# An Antibody Against LsrG, Step by Step

The target is LsrG, the bacterial autoinducer 2-degrading protein; the binder is an antibody Fv. Residues are numbered sequentially along each chain shown.

Target sequence: MFGILFRIEAQPGKYQELVDFMKWDGKVCRDQEPGTLRFEFYRDPKDENALYVYEAYRDTQAFEAHKNNAPFQRWISGLQAELGTNLKILFRGEAAWSPED

Starting antibody, heavy and light: VH: DVQLQESGPSLVKPSQTLSLTCSVTGDSISSDYWSWIRKFPGNRLEYMGYVSSDGSTYYNPSLKSRISITRDTSKNQYYLDLNSVTTEDTATYYCANRALDYWGQGTLVTVSA VL: DIVLTQSPATLSVTPGNSVSLSCRASQSIEFFLHWYQQKSHESPRLLIKAAEIRVSGIPSRFSGSGSGTDFTLSINSVETEDFGMYFCQQAFQLPFTFGGGTKLEIK

A model of the two together, with the target as the first chain:
């Protein structure tokens, strides 16, 4: 099990579209990706235009499955930079402990 | 099965506006983002900008206020206008979808007196 | 703007040998790097997306690796149809930018 936490700011006028993308990605994870254990995003309390996004995967095979789905494919092809700016990965690492396993 | 085809003049005089059309078949232009890219002599590629699915645009700051990208969803076409061209705007112009995995054939535009 | 530096500028190779092409970014672009092939009088053709994902229909002799700032396109056992220009492109930050290219030519 490993997790990824990143922060991203919305491009001008793109906040709602960025939120809608994250909801779509989260719904695909819930409905189609049993190995994606968490997909959640949070408002930045210090910046109403920014989000924190947390993802957790059972293993690398689960992350490969996520990469094959439409939200990820759109994200990497350009949508990340079209909707967001200043993407910063805050951590990527293995779980030290999880209550769900 | 998306296909893109550029059309427009091959020769434009300095200080004029370069105007190109991209005709899209196999998909609706209202469902994606659509880009213009150009390739200069010497193989340098430049991303020029896009028009989004809702009609909003992005322009490369290197082109400042010289560039305009528009669309006509009823014709399934989108357009490039580049104002006040110089000989340095001589390039092969490509249209492409957002993912840059479907490209037109490219059209060479020469800017010359 | 994020600068992508490709090396070498020209790579001469005998068919059957393996080669590696380098792309270096001026800042971290995570894995948002794509590789294109362009032959004379053709449009660019996407080979690899997100540093390592081979596009459907691209021969398995093509592979990509790297993350952050240093990326590699590998061609195992080059074939005569592989000669042409190769470009890297970042999709991390607008404006998207391309490398200067590597020309792969017959030795």
């Amino acid at each position: 099990m490993f997790g990824i936490l990143f922060r991203i700011e919305a491009q001008p006028g793109k906040y709602q579209e960025l939120v809608d993308f994250m909801k779509w990605d989260g719904k695909v994870c819930r409905d189609q990706e049993p190995g994606t254990l968490r997909f959640e995003f949070y408002r930045d309390p210090k910046d109403e235009n920014a989000l924190y996004v947390y993802e957790a995967y059972r293993d690398t095979q689960a992350f490969e499955a996520h990469k094959n789905n439409a939200p990820f494919q759109r994200w990497i092809s350009g949508l990340q930079a079209e909707l967001g700016t200043n993407l910063k990965i805050l951590f990527r690492g293995e779980a030290a402990w999880s209550p769900e396993d | 099965d998306v296909q893109l085809q550029e059309s427009g003049p091959s020769l434009v005089k300095p200080s004029q506006t370069l105007s190109l059309t991209c005709s899209v078949t196999g998909d609706s232009i209202s469902s994606d983002y659509w880009s213009w890219i150009r390739k200069f002599p010497g193989n340098r590629l430049e991303y020029m900008g896009y028009v989004s699915s809702d009609g909003s645009t992005y322009y490369n700051p290197s082109l400042k206020s010289r560039i305009s990208i528009t669309r006509d969803t009823s014709k399934n076409q989108y357009y490039l206008d580049l104002n006040s061209v110089t000989t340095e705007d001589t390039a092969t112009y490509y249209c492409a979808n957002r993912a840059l995995d479907y490209w037109g054939q490219g059209t060479l535009v020469t800017v010359s007196a | 703007d994020i600068v992508l530096t490709q090396s070498p500028a020209t790579l001469s190779v005998t068919p059957g040998n393996s080669v590696s092409l380098s792309c270096r970014a001026s800042q971290s672009i995570e894995f948002f790097l794509h590789w294109y092939q362009q032959k004379s009088h053709e449009s660019p053709r996407l080979l690899i997306k997100a540093a390592e994902i081979r596009v459907s229909g691209i021969p398995s002799r093509f592979s990509g690796s790297g993350s952050g700032t240093d990326f590699t396109l590998s061609i195992n056992s080059v074939e005569t149809e592989d000669f042409g220009m190769y470009f890297c492109q970042q999709a991390f930050q607008l404006p998207f930018t391309f490398g200067g290219g590597t020309k792969l030519e017959i030795k």

Everything said here about structure and binding comes from computed predictions, not from laboratory measurement.

## 1. Light F92Q

With light F92Q, the binder is expected to bind far less tightly, so the starting design remains the current lead. Light F92 sits in CDR-L3, where its ring packs against the target's L87 and its backbone hydrogen-bonds to the target's Q80. Q92 keeps that backbone bond and adds a side-chain hydrogen bond to the backbone of L87, while light F31 loses its packing on the target's I76. A likely reason for the drop is that a polar amide replaces a greasy ring beside a leucine.

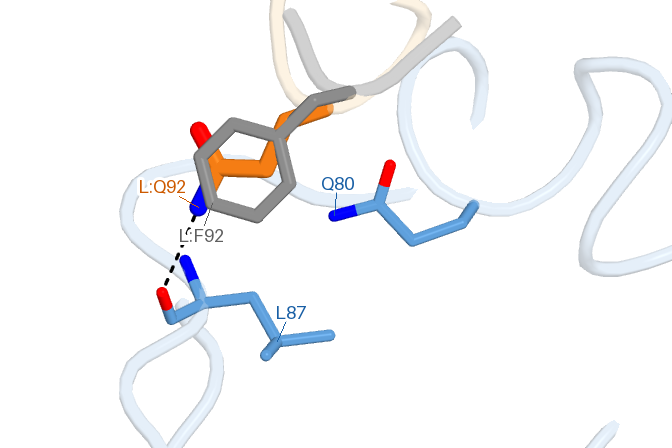
Light F92Q, with the old side chain in gray, the new one in orange and the target's Q80 and L87 in blue. The close-ups each come from a single predicted structure, whose polar contacts are dashed; some don't hold up in repeat predictions, and the text doesn't count them.

## 2. Heavy Y50R

The CDR-H2 change Y50R in the heavy chain is predicted to strengthen binding to the target, and it is carried forward into the current lead. Y50 packs on the target's E82. R50 still does, and adds a salt bridge to it. Heavy R98 gives up its own salt bridge with E82 and instead hydrogen-bonds to the backbone of the target's S77. The gain plausibly comes from charge: a positive side chain now faces an acidic one, and R98 is free to bond elsewhere.

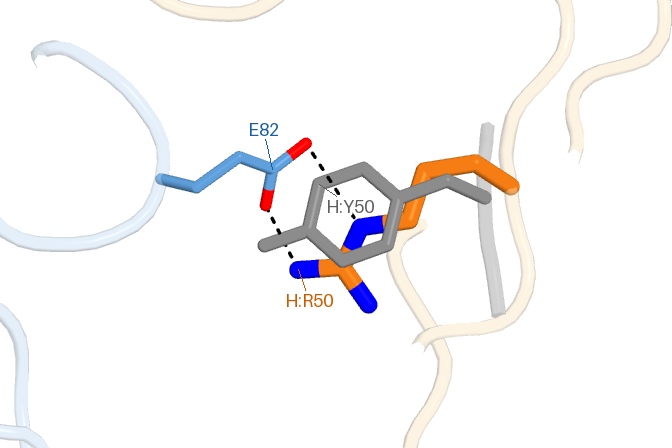
Heavy Y50R beside the target's E82.

## 3. Light Q93P

Binding-wise, the light Q93P variant is predicted to be impaired, and the current lead stays as it is. Q93, in CDR-L3, makes only slight contact with the target's A81, and P93 makes no steady contact at all. So little contact is lost that it hardly explains the result. Proline's rigidity may disturb the loop, but that is a guess.

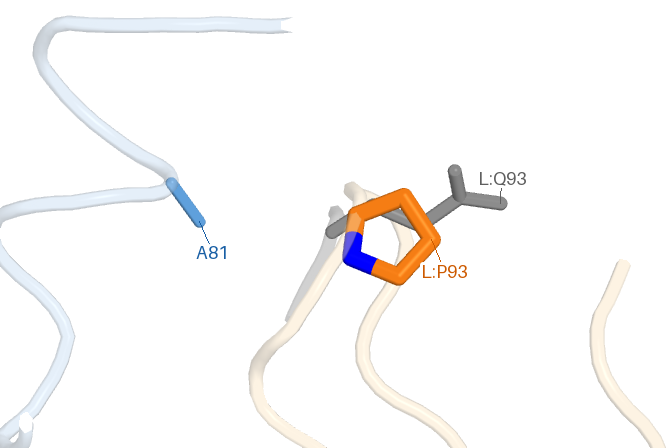
Light Q93P near the target's A81.

## 4. Heavy Y33K

As far as binding the target goes, heavy Y33K is predicted to be roughly neutral, and it is not adopted. Y33, in CDR-H1, packs on the target's E82; K33 does too, and forms a salt bridge with it. Light I53 also gains packing on the target's K67 and F72, but heavy R98 loses its hydrogen bonds to the backbone of the target's R74 and S77. Gains and losses may simply cancel, since E82 already has a positive partner in heavy R50.

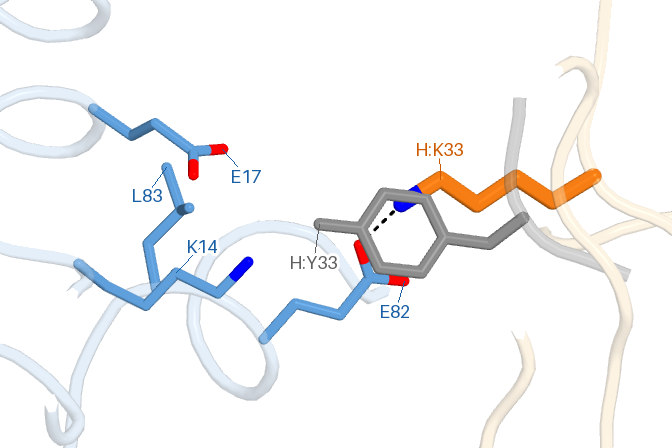
Heavy Y33K, drawn with the target's K14, E17, E82 and L83.

## 5. Light E30R

If light E30R is applied to the binder, binding is predicted to go down sharply, so E30 stays in the current lead. This CDR-L1 residue packs on the target's I89, and R30 does the same. What disappears is the backbone hydrogen bond from light F92 to the target's Q80. Charge offers a plausible reason: the target's R92 is close by, paired with E30 in the starting design, and a second arginine would repel it.

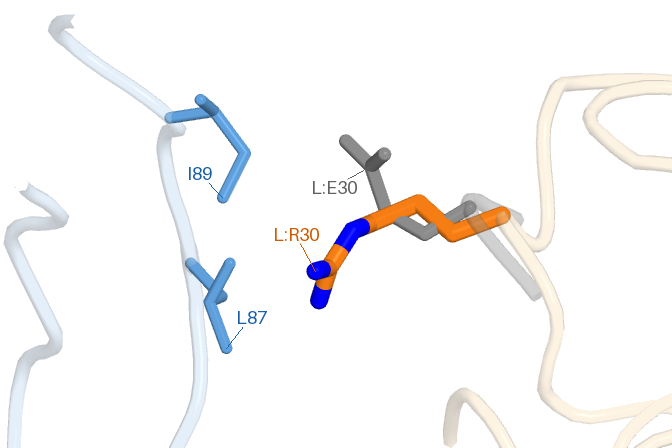
Light E30R, with the target's L87 and I89.

## 6. Light E30D with light F32S

With light E30D and F32S together, the binder is expected to bind far less tightly, and neither change is kept. Both lie in CDR-L1. D30 trades packing on the target's I89 for a salt bridge with its R92. F32 packs on the target's W75, I76 and Q80, whereas S32 only grazes I76. Elsewhere, heavy D54 gains a salt bridge with the target's K14 and light F92 packs on Q80, while heavy R98 loses its bond to the S77 backbone. Losing a large aromatic ring is the likelier culprit, but this step alone cannot separate the two changes.

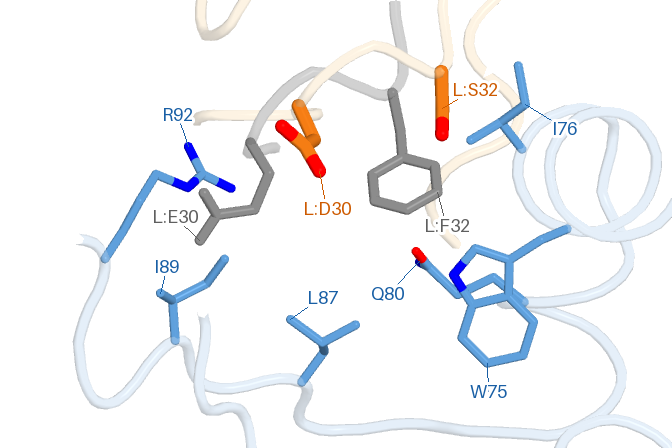
Light E30D and F32S, with the target's W75, I76, Q80, L87, I89 and R92.

## 7. Light F32H

The CDR-L1 change F32H in the light chain is predicted to weaken binding to the target, and the current lead is unchanged. H32 still packs on the target's W75, I76 and Q80, and even hydrogen-bonds to Q80. Heavy Y33 and D54 both gain contacts with the target's K14, and light F92 shifts its packing from L87 to Q80. More polar contacts, then, but a poorer prediction: histidine is less greasy than phenylalanine, which may matter more here.

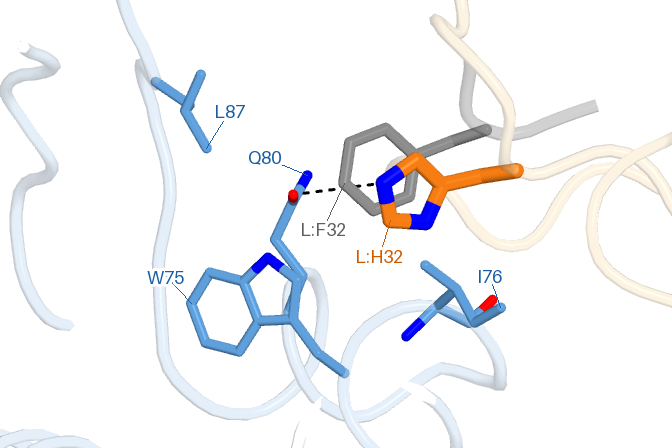
Light F32H among the target's W75, I76, Q80 and L87.

## 8. Light A50G

Binding-wise, the light A50G variant is predicted to be about unchanged, and A50 is retained. In CDR-L2, A50 packs on the target's I76; G50, with no side chain, scarcely reaches it. Heavy R98 also loses its bond to the S77 backbone, and light E30 its packing on the target's I89. The contacts suggest a loss that the prediction does not show; perhaps so small a side chain contributes little.

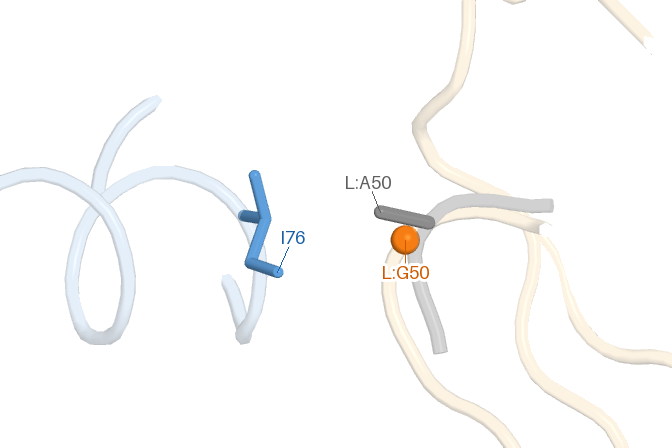
Light A50G facing the target's I76.

## 9. Light I53V

As far as binding the target goes, light I53V is predicted to be detrimental, and I53 stays. This CDR-L2 residue lightly touches the target's F72 and I76, and V53 has no steady contact with either. Valine is greasy too, but shorter, so it may fall just short of the surface.

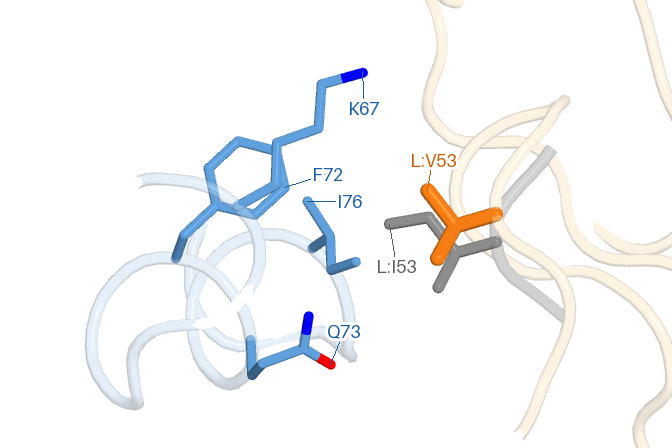
Light I53V, with the target's K67, F72, Q73 and I76.

## 10. Heavy A99G with light Q93S

If heavy A99G and light Q93S are applied together, binding is predicted to go up, and both changes join the current lead. Heavy A99, in CDR-H3, barely meets the target's S77; G99 forms a backbone-to-backbone hydrogen bond with it. Light S93, like Q93 before it, has only a faint contact with the target's A81. The new bond makes glycine's flexibility a tempting explanation, but the changes were never tested apart, so the credit stays shared.

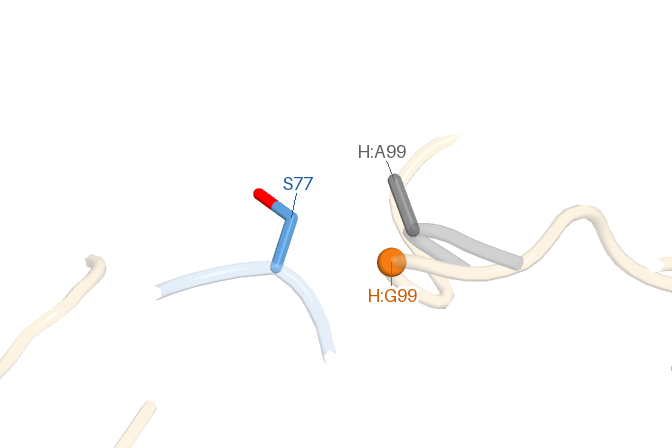
Heavy A99G beside the target's S77.

## 11. Light F31W

With light F31W, the binder is expected to bind far less tightly, so F31 remains. In CDR-L1, F31 packs on the target's I89; W31 packs on both I89 and R92. Across the interface, heavy Y33 gains a hydrogen bond to the target's E17, but heavy D54 now sits near that same acidic residue, and heavy R98 and G99 both lose their bonds to S77. The larger ring may be too bulky to fit without disturbing contacts elsewhere.

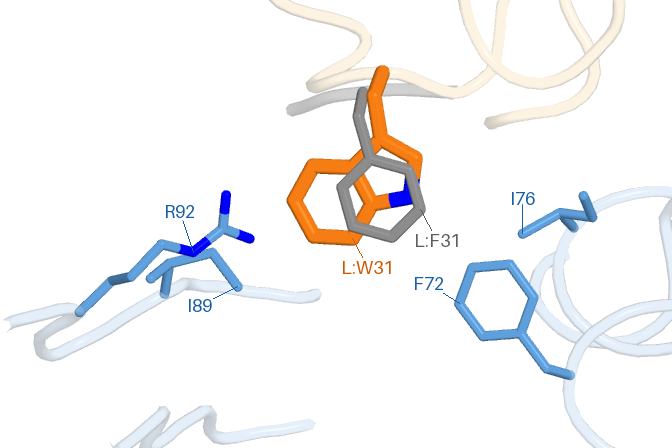
Light F31W, with the target's F72, I76, I89 and R92.

## 12. Light F32Y

The CDR-L1 change F32Y in the light chain is predicted to weaken binding to the target greatly, and it is set aside. In the current lead F32 packs on the target's W75, I76, Q80 and L87. Y32 keeps the first three, loses L87 and gains a hydrogen bond to W75. Heavy R98 and G99 again lose their bonds to S77. The added hydroxyl probably suits this greasy setting poorly, in keeping with the histidine result.

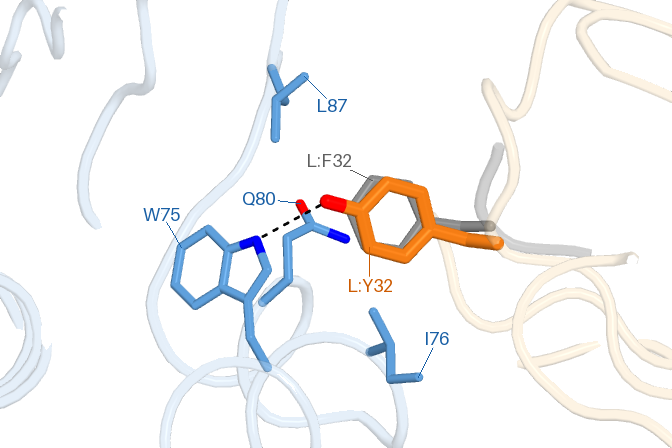
Light F32Y, with the target's W75, I76, Q80 and L87.

## 13. Light A91W

Binding-wise, the light A91W variant is predicted to be badly impaired, and A91 is kept. This CDR-L3 alanine hydrogen-bonds through its backbone to the target's Q80. W91 loses that bond and packs on the target's G78 instead, while light F31 loses I89 and light H34 loses its bond to the I76 backbone. Sheer size is the probable problem.

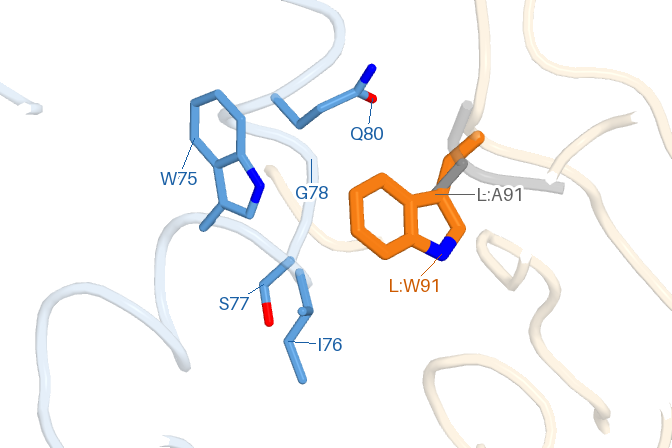
Light A91W, with the target's W75, I76, S77, G78 and Q80.

## 14. Heavy Y33R with light F32W

As far as binding the target goes, heavy Y33R and light F32W together are predicted to be strongly detrimental, and neither is adopted. In the current lead, Y33 packs on the target's E82, and F32 on W75, I76, Q80 and L87. The model does not place the altered binder reliably, so there are no new contacts to interpret, nor any way to divide the blame.

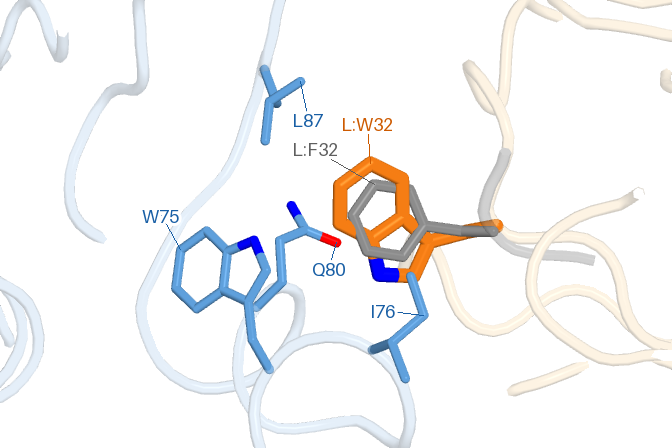
Light F32W, from the paired change, with the target's W75, I76, Q80 and L87.

## 15. Heavy R98F

If heavy R98F is applied to the binder, binding is predicted to go up, and the change enters the current lead. In CDR-H3, R98 hydrogen-bonds to the backbone of the target's R74 and S77, but its positive charge sits close to R74's. F98 packs across the target's R74, S77, G78, L79 and E82, though G99 loses its backbone bond to S77. Swapping a repelling charge for a broad greasy contact plausibly outweighs the lost hydrogen bonds.

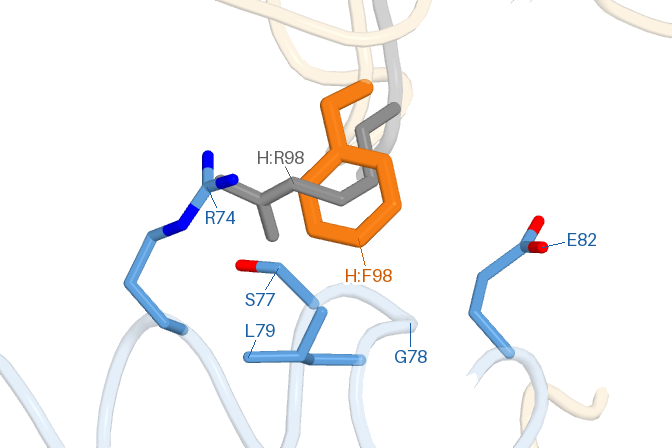
Heavy R98F, with the target's R74, S77, G78, L79 and E82.

## The final design

The best design carries heavy Y50R, A99G and R98F with light Q93S, and is predicted to bind far better than the starting antibody.

Final antibody, heavy and light: VH: DVQLQESGPSLVKPSQTLSLTCSVTGDSISSDYWSWIRKFPGNRLEYMGRVSSDGSTYYNPSLKSRISITRDTSKNQYYLDLNSVTTEDTATYYCANFGLDYWGQGTLVTVSA VL: DIVLTQSPATLSVTPGNSVSLSCRASQSIEFFLHWYQQKSHESPRLLIKAAEIRVSGIPSRFSGSGSGTDFTLSINSVETEDFGMYFCQQAFSLPFTFGGGTKLEIK

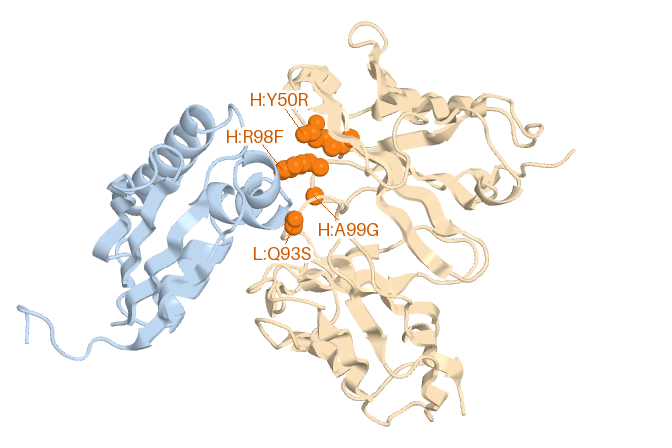
The whole final complex, target pale blue and binder pale orange, with side chains that differ from the start as orange spheres.

## What this target wants from a binder

The predictions favor a greasy, aromatic light chain. Position 32 wants phenylalanine: histidine and tyrosine both fare worse despite new hydrogen bonds, and serine and tryptophan fail in company with other changes. Positions 31 and 92 also favor phenylalanine over the one alternative tried at each, and 53 prefers isoleucine to valine. Position 91 should stay small, 30 should not turn positive, and 50 tolerates alanine or glycine.

On the heavy chain, position 50 favors a positive side chain facing the target's E82, and 98 favors an aromatic one over a charge near R74. Position 33 accepts tyrosine or lysine about equally. Glycine at heavy 99 and serine at light 93 help as a pair, with their separate shares unknown; proline at light 93 is best avoided.

The broader lesson is that an extra hydrogen bond, predicted at the edge of a greasy patch, does not make up for a poorer fit within it.